User: Which surface of the target does this minibinder cover? The target is a STAS/SEC14 domain-containing protein from Acidobacteriota.

Target: MPFAFTDLGSHYLLVLSGVFTDRDLRELALTVKAAEEAAPVTLNRIVDGTQIESFKIGFPILSILTERRRAFPVKNPIKTALLVRGKVAFGLARMFQLLNTAPGVQVRIVDSREEALAWFEGGAPNRMDNSAFPG

Starting binder: DDDEDDEDSEERLRRLNRIFRRMLDKLARLEDKFEKMEAKNGKKIPKEKVDEIIDSFIQYYFPYYFPLRRRQ

Predicted complex (target, then binder):
């Protein structure tokens, strides 16, 4: 099973595993899209990639997904935390972060689920932002 | 936008995919190199240094997404 999606109420949790391919990323994106469309408010999410054994992901799928996010803006600002292990995974996460330029989308690479949760909580107080992208 | 029609976009994506695959191969080799260096020296390379080196790698292969001269 390449990923598991869980709606925890406060955020979505995606746990990725095994050999993670272009097709798996496409299916993950469709699953997230369905969850986003099923609710009036889109939730922050943790993408936990620490169980991935290897990646077989090309640039085109990354480009398509981030382009679609730009074309179809989010309902509300969202935070996506990427939790990864290894240098190849970090490079992929960095590329995804850099490609994700859509308004209202923030992508951060984190070292733990706890760091992600702290980030989700820390972003609530300020309404003056303009959906800027953190590094 | 219509400034980049589908044919130009496809060719650009194929080129970027070739560069992307090369970058991933280099990152895998870099990972092996760091593991060997850490084992030989008996000491882990600081995570912040590793992240900076990986960022420089990405910036070299994909300068369009990074300014050539990185500013804080």
């Amino acid at each position: 099973m390449p990923f598991a999606f869980t709606d925890l109420g406060s955020h979505y949790l995606l746990v990725l595993s095994g050999v993670f391919t272009d097709r798996d990323l496409r299916e993950l994106a469709l699953t997230v899209k369905a969850a986003e469309e099923a609710a009036p408010v889109t939730l922050n999410r943790i993408v936990d990639g620490t169980q991935i054994e290897s990646f077989k992901i090309g640039f085109p799928i990354l480009s398509i997904l981030t382009e679609r996010r730009r074309a179809f803006p989010v309902k509300n600002p969202i935070k996506t935390a990427l939790l990864v292990r290894g240098k190849v995974a970090f490079g992929l996460a960095r590329m995804f972060q850099l490609l994700n330029t859509a308004p209202g989308v923030q992508v951060r690479i984190v070292d733990s689920r706890e760091e992600a949760l702290a980030w989700f909580e820390g972003g609530a107080p300020n309404r003056m932002d303009n959906s800027a992208f953190p590094g | 936008d219509d400034d980049e029609d589908d044919e130009d976009s496809e060719e650009r994506l194929r080129r970027l995919n070739r560069i992307f695959r090369r970058m991933l191969d280099k990152l895998a080799r870099l990972e092996d190199k760091f593991e060997k260096m850490e084992a030989k020296n008996g000491k882990k390379i600081p995570k912040e240094k590793v992240d900076e080196i990986i960022d420089s790698f990405i910036q070299y292969y994909f300068p369009y997404y990074f300014p050539l001269r990185r500013r804080q």

Reply: The binder's two helices and trailing loop cover a largely hydrophobic patch around target Phe59 and the target helix from Lys87 to Leu99. All structures and binding outcomes here are computed, and none has been measured. Each variant is compared with the parent sequence, the best binder so far.

User: D51I, I54M and I58D replace second-helix residues touching target Lys87, Phe90 and Arg94. Do they weaken or strengthen the association?

Reply: They weaken it greatly in the prediction, leaving no reliable bound structure. Placing aspartate in a hydrophobic position may be costly, though the substitutions are not separated.

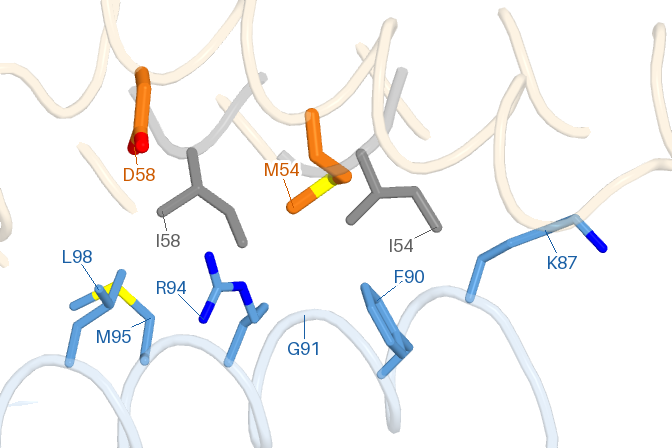
I54M and I58D are overlaid on the parent's pose, old side chains gray and new ones orange, with target Lys87, Phe90 and Arg94 in blue. Only one of the repeated predictions is pictured each time, with dashes for its possible hydrogen bonds; the description keeps to bonds found in a majority of the models.

User: Binder Asn17 hydrogen-bonds to the target Phe59 backbone, and binder Glu31 touches target Lys87. Would I regret ordering N17V with E31W?

Reply: Probably; predicted binding gets far worse, with no dependable placement. Valine cannot make that side-chain hydrogen bond, and tryptophan may be too bulky.

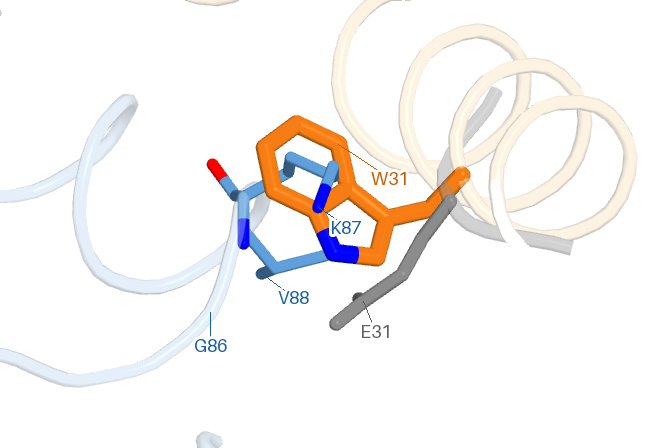
E31W is overlaid on the parent's pose beside target Lys87 and Val88.

User: L16I, L27H and V50Y change residues touching target Phe59, Val88 and Lys87, respectively. Is this a stronger binder or a weaker one?

Reply: A much weaker one, as modelled. Its position is uncertain, but polar histidine plausibly suits target Val88 poorly.

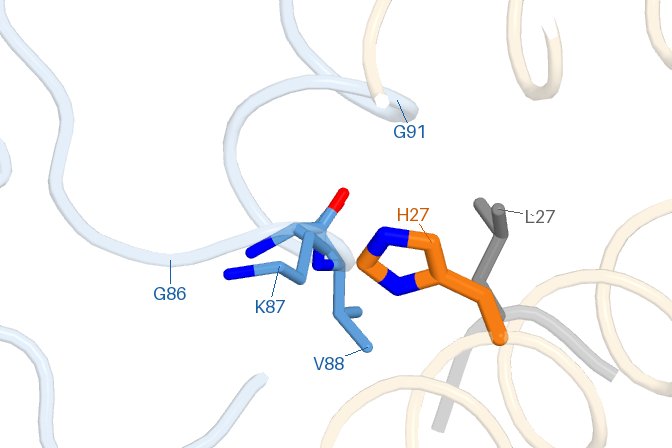
L27H is overlaid on the parent's pose near target Val88 and Gly91.

User: Binder Phe34 rests against target Lys87, while binder Phe66 grazes target Arg94 and Leu98. Do F34G and F66A undermine the parent sequence?

Reply: No, the variant is predicted to keep pace, though it is not adopted. Neither new residue holds a contact. The binder shifts, losing a salt bridge to target Arg94 but gaining packing that may compensate.

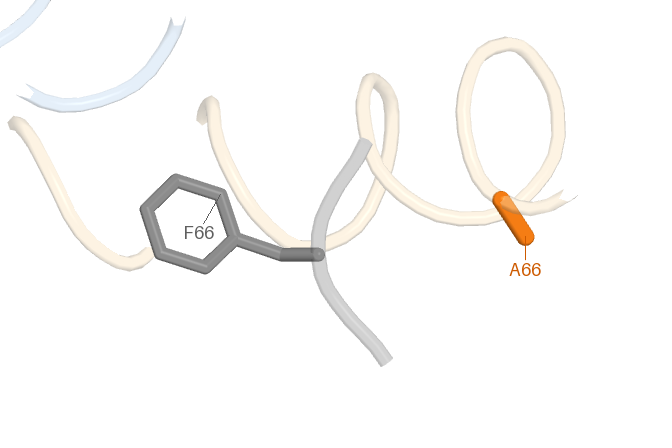
F66A is shown with the old binder laid onto the new pose.

User: Binder Leu16 touches target Phe59, and binder Leu24 touches target Leu92. Weaker or stronger with L16E and L24I?

Reply: Neither, by prediction, so the parent sequence stays. Glutamate still meets target Phe59, and isoleucine reaches target Val88 and Leu92, apparently preserving the fit.

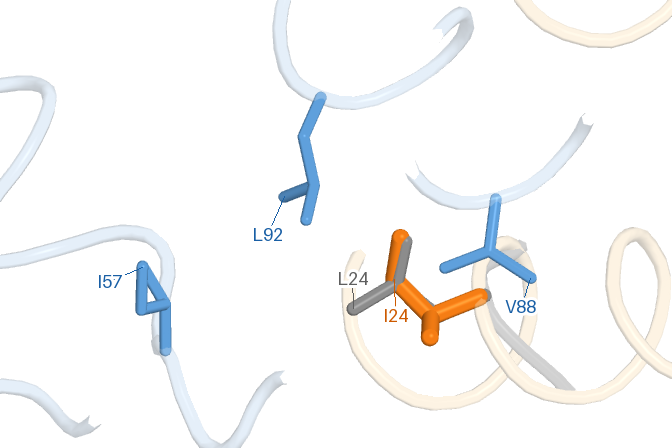
L24I appears with target Ile57, Val88 and Leu92.

User: What do L24Y and F66Y do to binding, given that leucine's contact with target Leu92 and that phenylalanine's light touch on target Arg94 and Leu98?

Reply: They weaken predicted binding, and no convincing complex emerges. Since isoleucine is tolerated at binder position 24, tyrosine may be too large there.

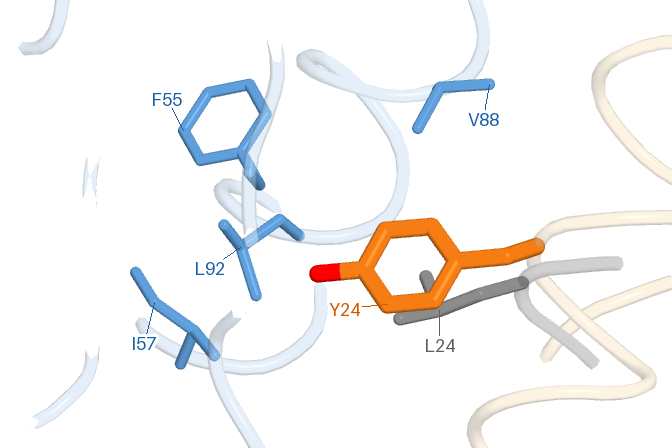
L24Y appears with target Phe55, Ile57, Val88 and Leu92.

User: L24V shortens the same leucine beside target Leu92, and R71T replaces a loop residue with no lasting contact. Do they weaken or strengthen the association?

Reply: They strengthen it in the prediction, and both are carried forward. Valine only brushes target Val88 and Leu92, and threonine stays unengaged. A smaller side chain may ease crowding, but the contacts do not explain the gain.

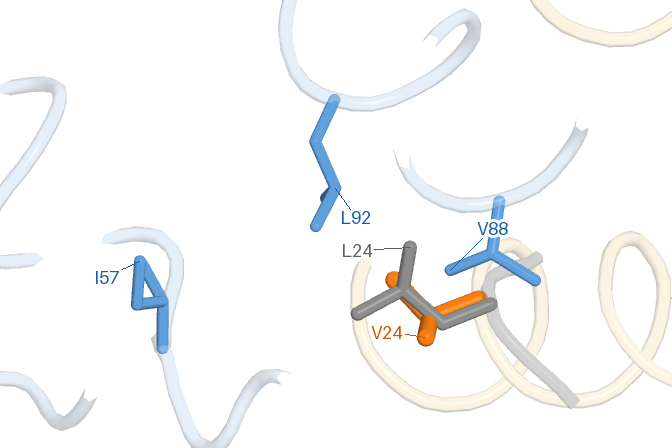
L24V appears with target Ile57, Val88 and Leu92.

User: Binder Met23 has no stable contact, and binder Ala28 skims target Val88. Would I regret ordering M23Y with A28K?

Reply: No, predicted binding improves, and both join the parent sequence. Binder Tyr23 hydrogen-bonds to the target Gly91 backbone and lies against target Gly91 and Met95, while binder Lys28 meets target Val88. Glycine leaves its backbone exposed, which probably suits a flat ring tipped with a hydroxyl.

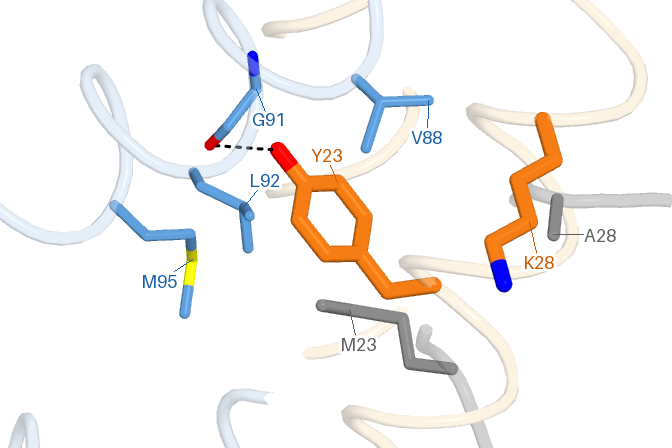
M23Y and A28K appear with target Val88, Gly91 and Met95.

User: L16F changes a contact with target Phe59, and Y23T replaces that tyrosine over target Gly91. Is the result a stronger binder or a weaker one?

Reply: A far weaker one, as computed. Phenylalanine still touches target Phe59, but threonine loses the tyrosine's contacts, probably because it is too short. Binder Ile58 and Phe66 also lose packing.

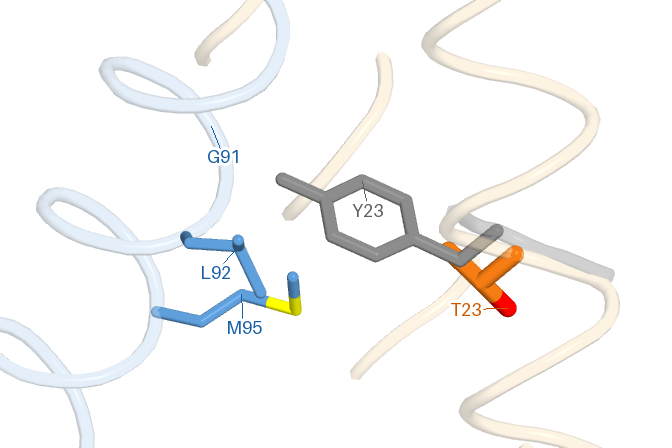
Y23T appears with target Gly91, Leu92 and Met95.

User: Binder Asn17 bonds to the target Phe59 backbone, binder Phe20 nestles among target Phe59, Leu62 and Leu92, and binder Phe62 touches target Met95. Do N17V, F20Y and F62I undermine this?

Reply: Yes, severely, in the prediction. Valine loses the hydrogen bond and isoleucine loses target Met95. Those losses may outweigh the tyrosine's new hydrogen bond to the target Ile57 backbone.

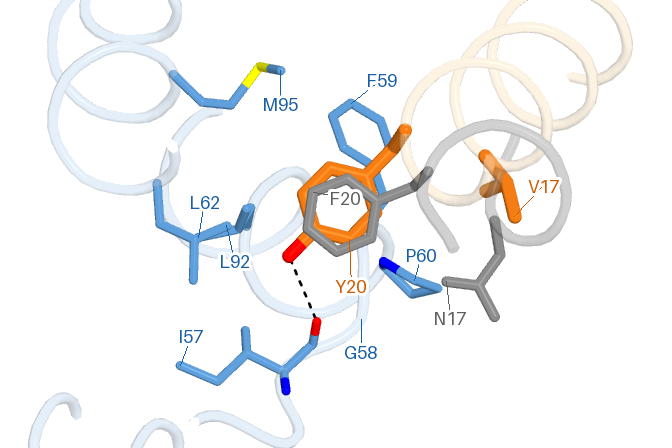
F20Y and N17V appear with target Ile57, Phe59, Pro60 and Leu92.

User: Binder Glu31 hydrogen-bonds to the target Lys87 backbone, and binder Asp55 forms a salt bridge with target Arg94. Weaker or stronger with E31L and D55Y?

Reply: Much weaker, by prediction, with no trustworthy bound arrangement. Removing both carboxylates probably costs polar anchors beside these positively charged target residues.

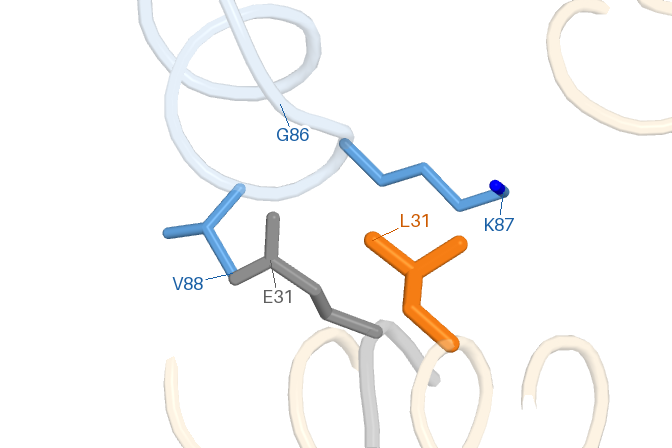
E31L appears with target Gly86, Lys87 and Val88.

User: K28R and L30F alter contacts with target Val88 and Lys87, and F66Y alters a ring against target Met95, Leu98 and Leu99. What happens to binding?

Reply: Nothing notable; predicted binding holds steady, and the parent sequence stays. Arginine and phenylalanine keep their predecessors' partners. Tyrosine only grazes target Leu98, suggesting this loop position's packing is dispensable.

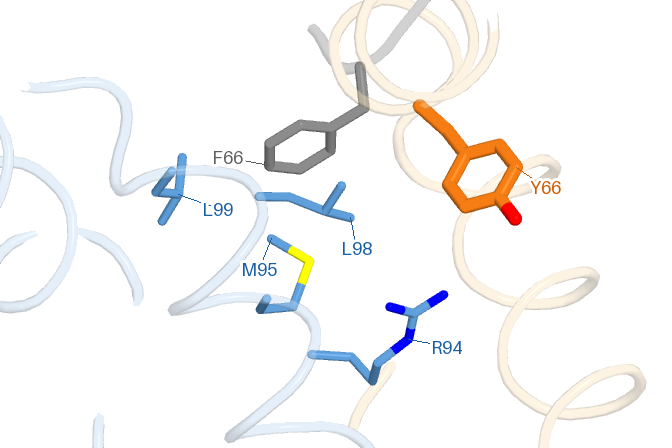
F66Y appears with target Met95, Leu98 and Leu99.

User: Binder Phe34 and Val50 touch target Lys87, and binder Asp51 touches target Phe90. Do F34L, V50L and D51K weaken or strengthen the association?

Reply: They strengthen it as modelled, and all are kept. Both leucines meet target Lys87, and binder Leu50 also reaches target Phe90. Binder Lys51 lies along target Phe90 and Arg94, despite the arginine's like charge. Binder Glu31 gains a hydrogen bond to the target Val88 backbone, and binder Glu38 a salt bridge to target Lys87, so the helices may seat better together.

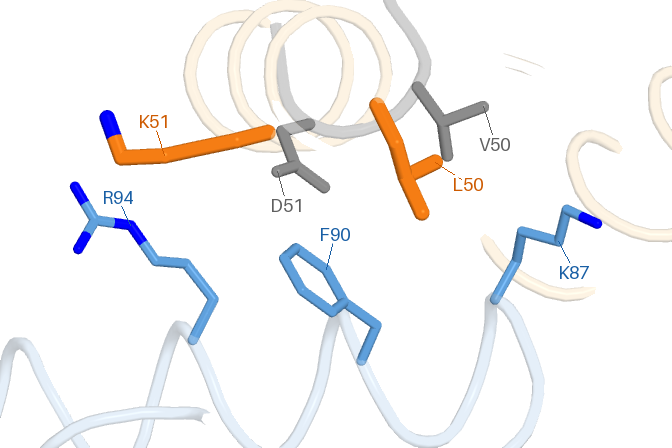
D51K and V50L appear with target Lys87, Phe90 and Arg94.

User: Would I regret ordering Y23R with K51V, replacing the ring on target Gly91 and Met95 and the lysine along target Phe90 and Arg94?

Reply: Probably; expected binding drops sharply. The new arginine finds no stable partner, and valine retains only target Phe90. Losing the tyrosine is a likely cause, echoing the variant containing Y23T.

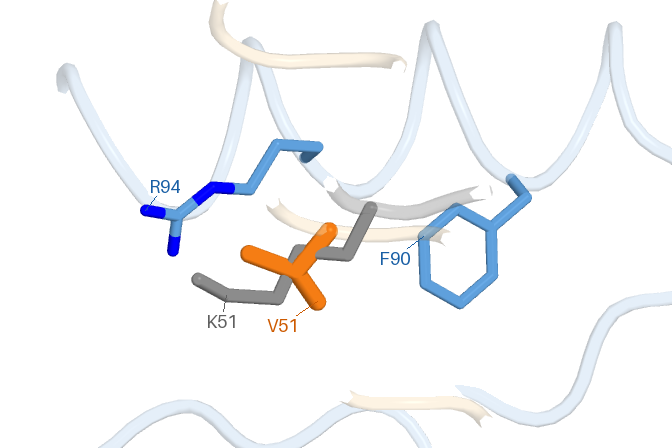
K51V appears with target Phe90 and Arg94.

User: Binder Lys47 touches target Phe90 and pairs with target Asp111, while binder Asp6 and Arg70 hold no contacts. Do D6G, K47Y and R70P make a stronger binder or a weaker one?

Reply: Neither; it is predicted to bind equivalently and is not adopted. Tyrosine keeps target Phe90, while glycine and proline remain unengaged. The salt bridge therefore seems optional.

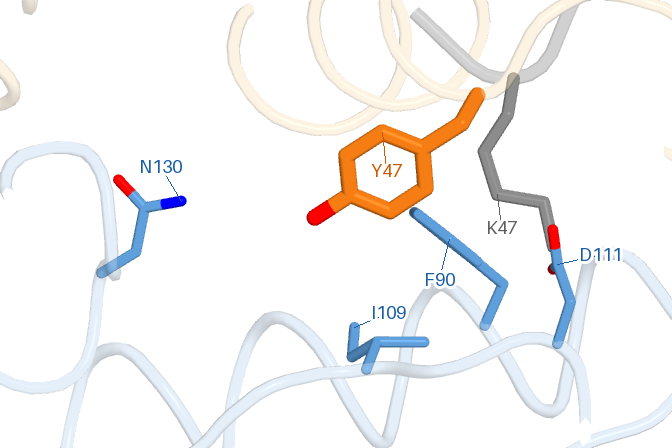
K47Y appears with target Phe90 and Asp111.

User: Binder Glu35 brushes target Lys87, binder Lys47 meets target Phe90 and Asp111, and binder Ile54 touches target Phe90, Gly91 and Arg94. Do E35D, K47Y and I54V undermine that?

Reply: No, predicted binding keeps pace, and the parent sequence stands. Valine keeps the same partners, and aspartate gains a salt bridge to target Lys87, perhaps offsetting the one lost with target Asp111.

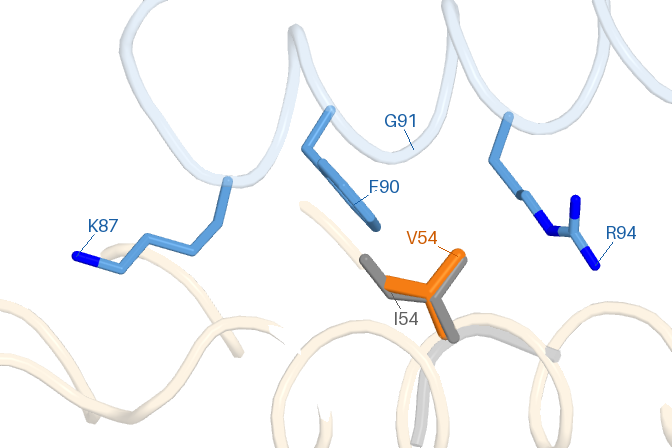
I54V appears with target Phe90, Gly91 and Arg94.

User: Binder Leu27 sits against target Val88 and Gly91, and binder Leu34 against target Lys87. Weaker or stronger with L27H and L34F?

Reply: Far weaker, as computed. Histidine keeps target Val88 but trades target Gly91 for Ser54, while phenylalanine still meets target Lys87. Earlier parent sequences carry that phenylalanine, and both L27H variants fare badly, so histidine is the likelier cause.

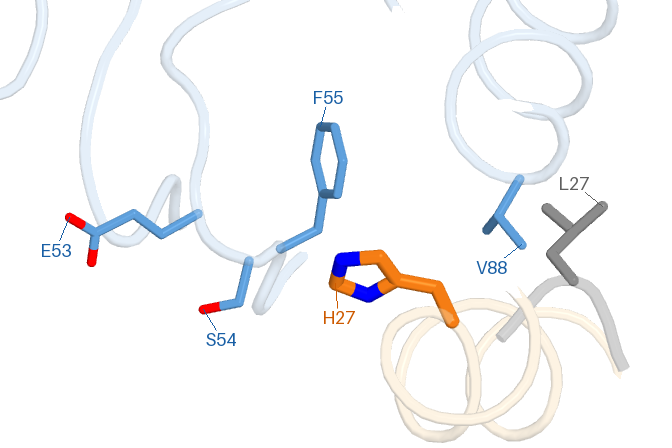
L27H appears near target Ser54 and Val88, with the old binder laid onto the new pose.

User: Binder Glu31 bonds to the backbone of target Lys87 and Val88, and binder Leu50 touches target Lys87 and Phe90. What do E31D and L50S do to binding?

Reply: They weaken it in the prediction. Aspartate loses target Val88, and serine hydrogen-bonds to target Lys87 but loses target Phe90. Binder Glu38 also loses its salt bridge. Both replacements may be too short.

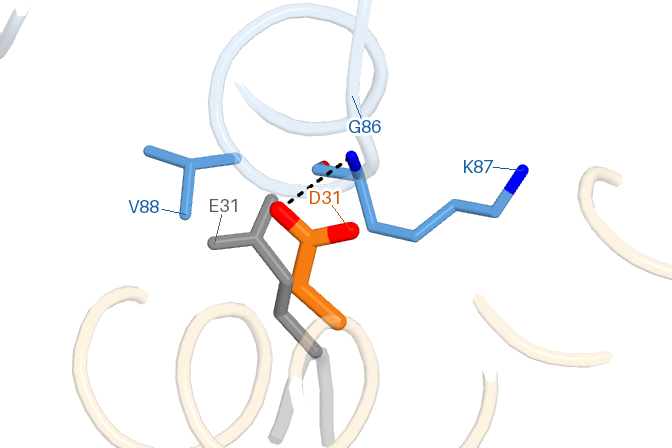
E31D appears with target Gly86, Lys87 and Val88.

User: Y23Q replaces the ring on target Gly91 and Met95, and L50P the leucine on target Lys87 and Phe90. Do they weaken or strengthen the association?

Reply: They weaken it greatly as modelled, and the binder cannot be placed reliably. Glutamine lacks the ring, and proline may disrupt the second helix.

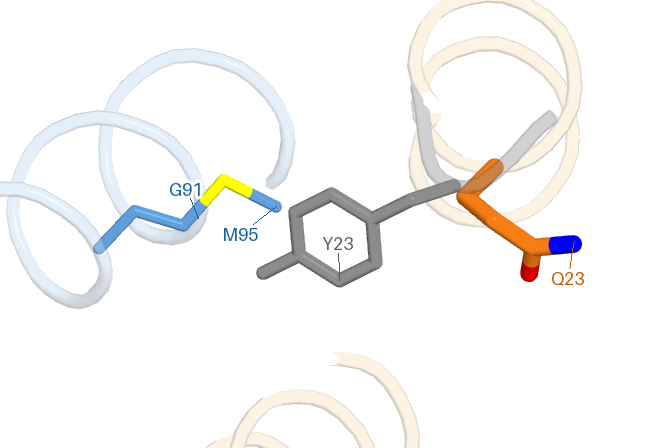
Y23Q appears with target Gly91 and Met95.

User: Which design is best overall?

Reply: The one carrying M23Y, L24V, A28K, F34L, V50L, D51K and R71T. It has a confidently modelled interface and is predicted to bind far better than the start.

Final binder: DDDEDDEDSEERLRRLNRIFRRYVDKLKRLEDKLEKMEAKNGKKIPKEKLKEIIDSFIQYYFPYYFPLRRTQ

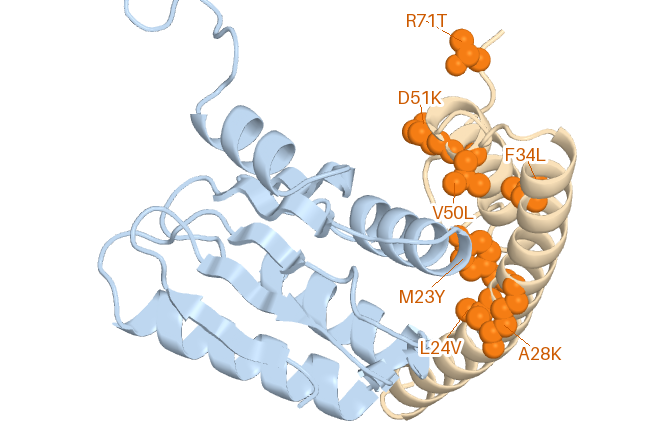
The final complex shows the target in pale blue and the binder in pale orange, with side chains that differ from the start as orange spheres.

User: What does this target want from a binder?

Reply: The predictions favor a hydrophobic center with polar anchors around it, though individual roles are inferred from grouped substitutions. On the binder's first helix, they favor Asn17 and Phe20 by target Phe59, Tyr23 over target Gly91 and Met95, a compact aliphatic residue at position 24, and Leu27 against target Val88. Binder Glu31 has the length to reach the backbone of target Lys87 and Val88.

Further along the binder, they favor Leu50 and Lys51 against target Phe90, Asp55 opposite target Arg94, and hydrophobic Ile58 and Phe62 on target Met95. Binder positions 47 and 66 appear more forgiving.

They disfavor replacing binder Tyr23, putting a large ring at position 24 or histidine at 27, stripping the carboxylates from 31 and 55, and placing serine or proline at 50.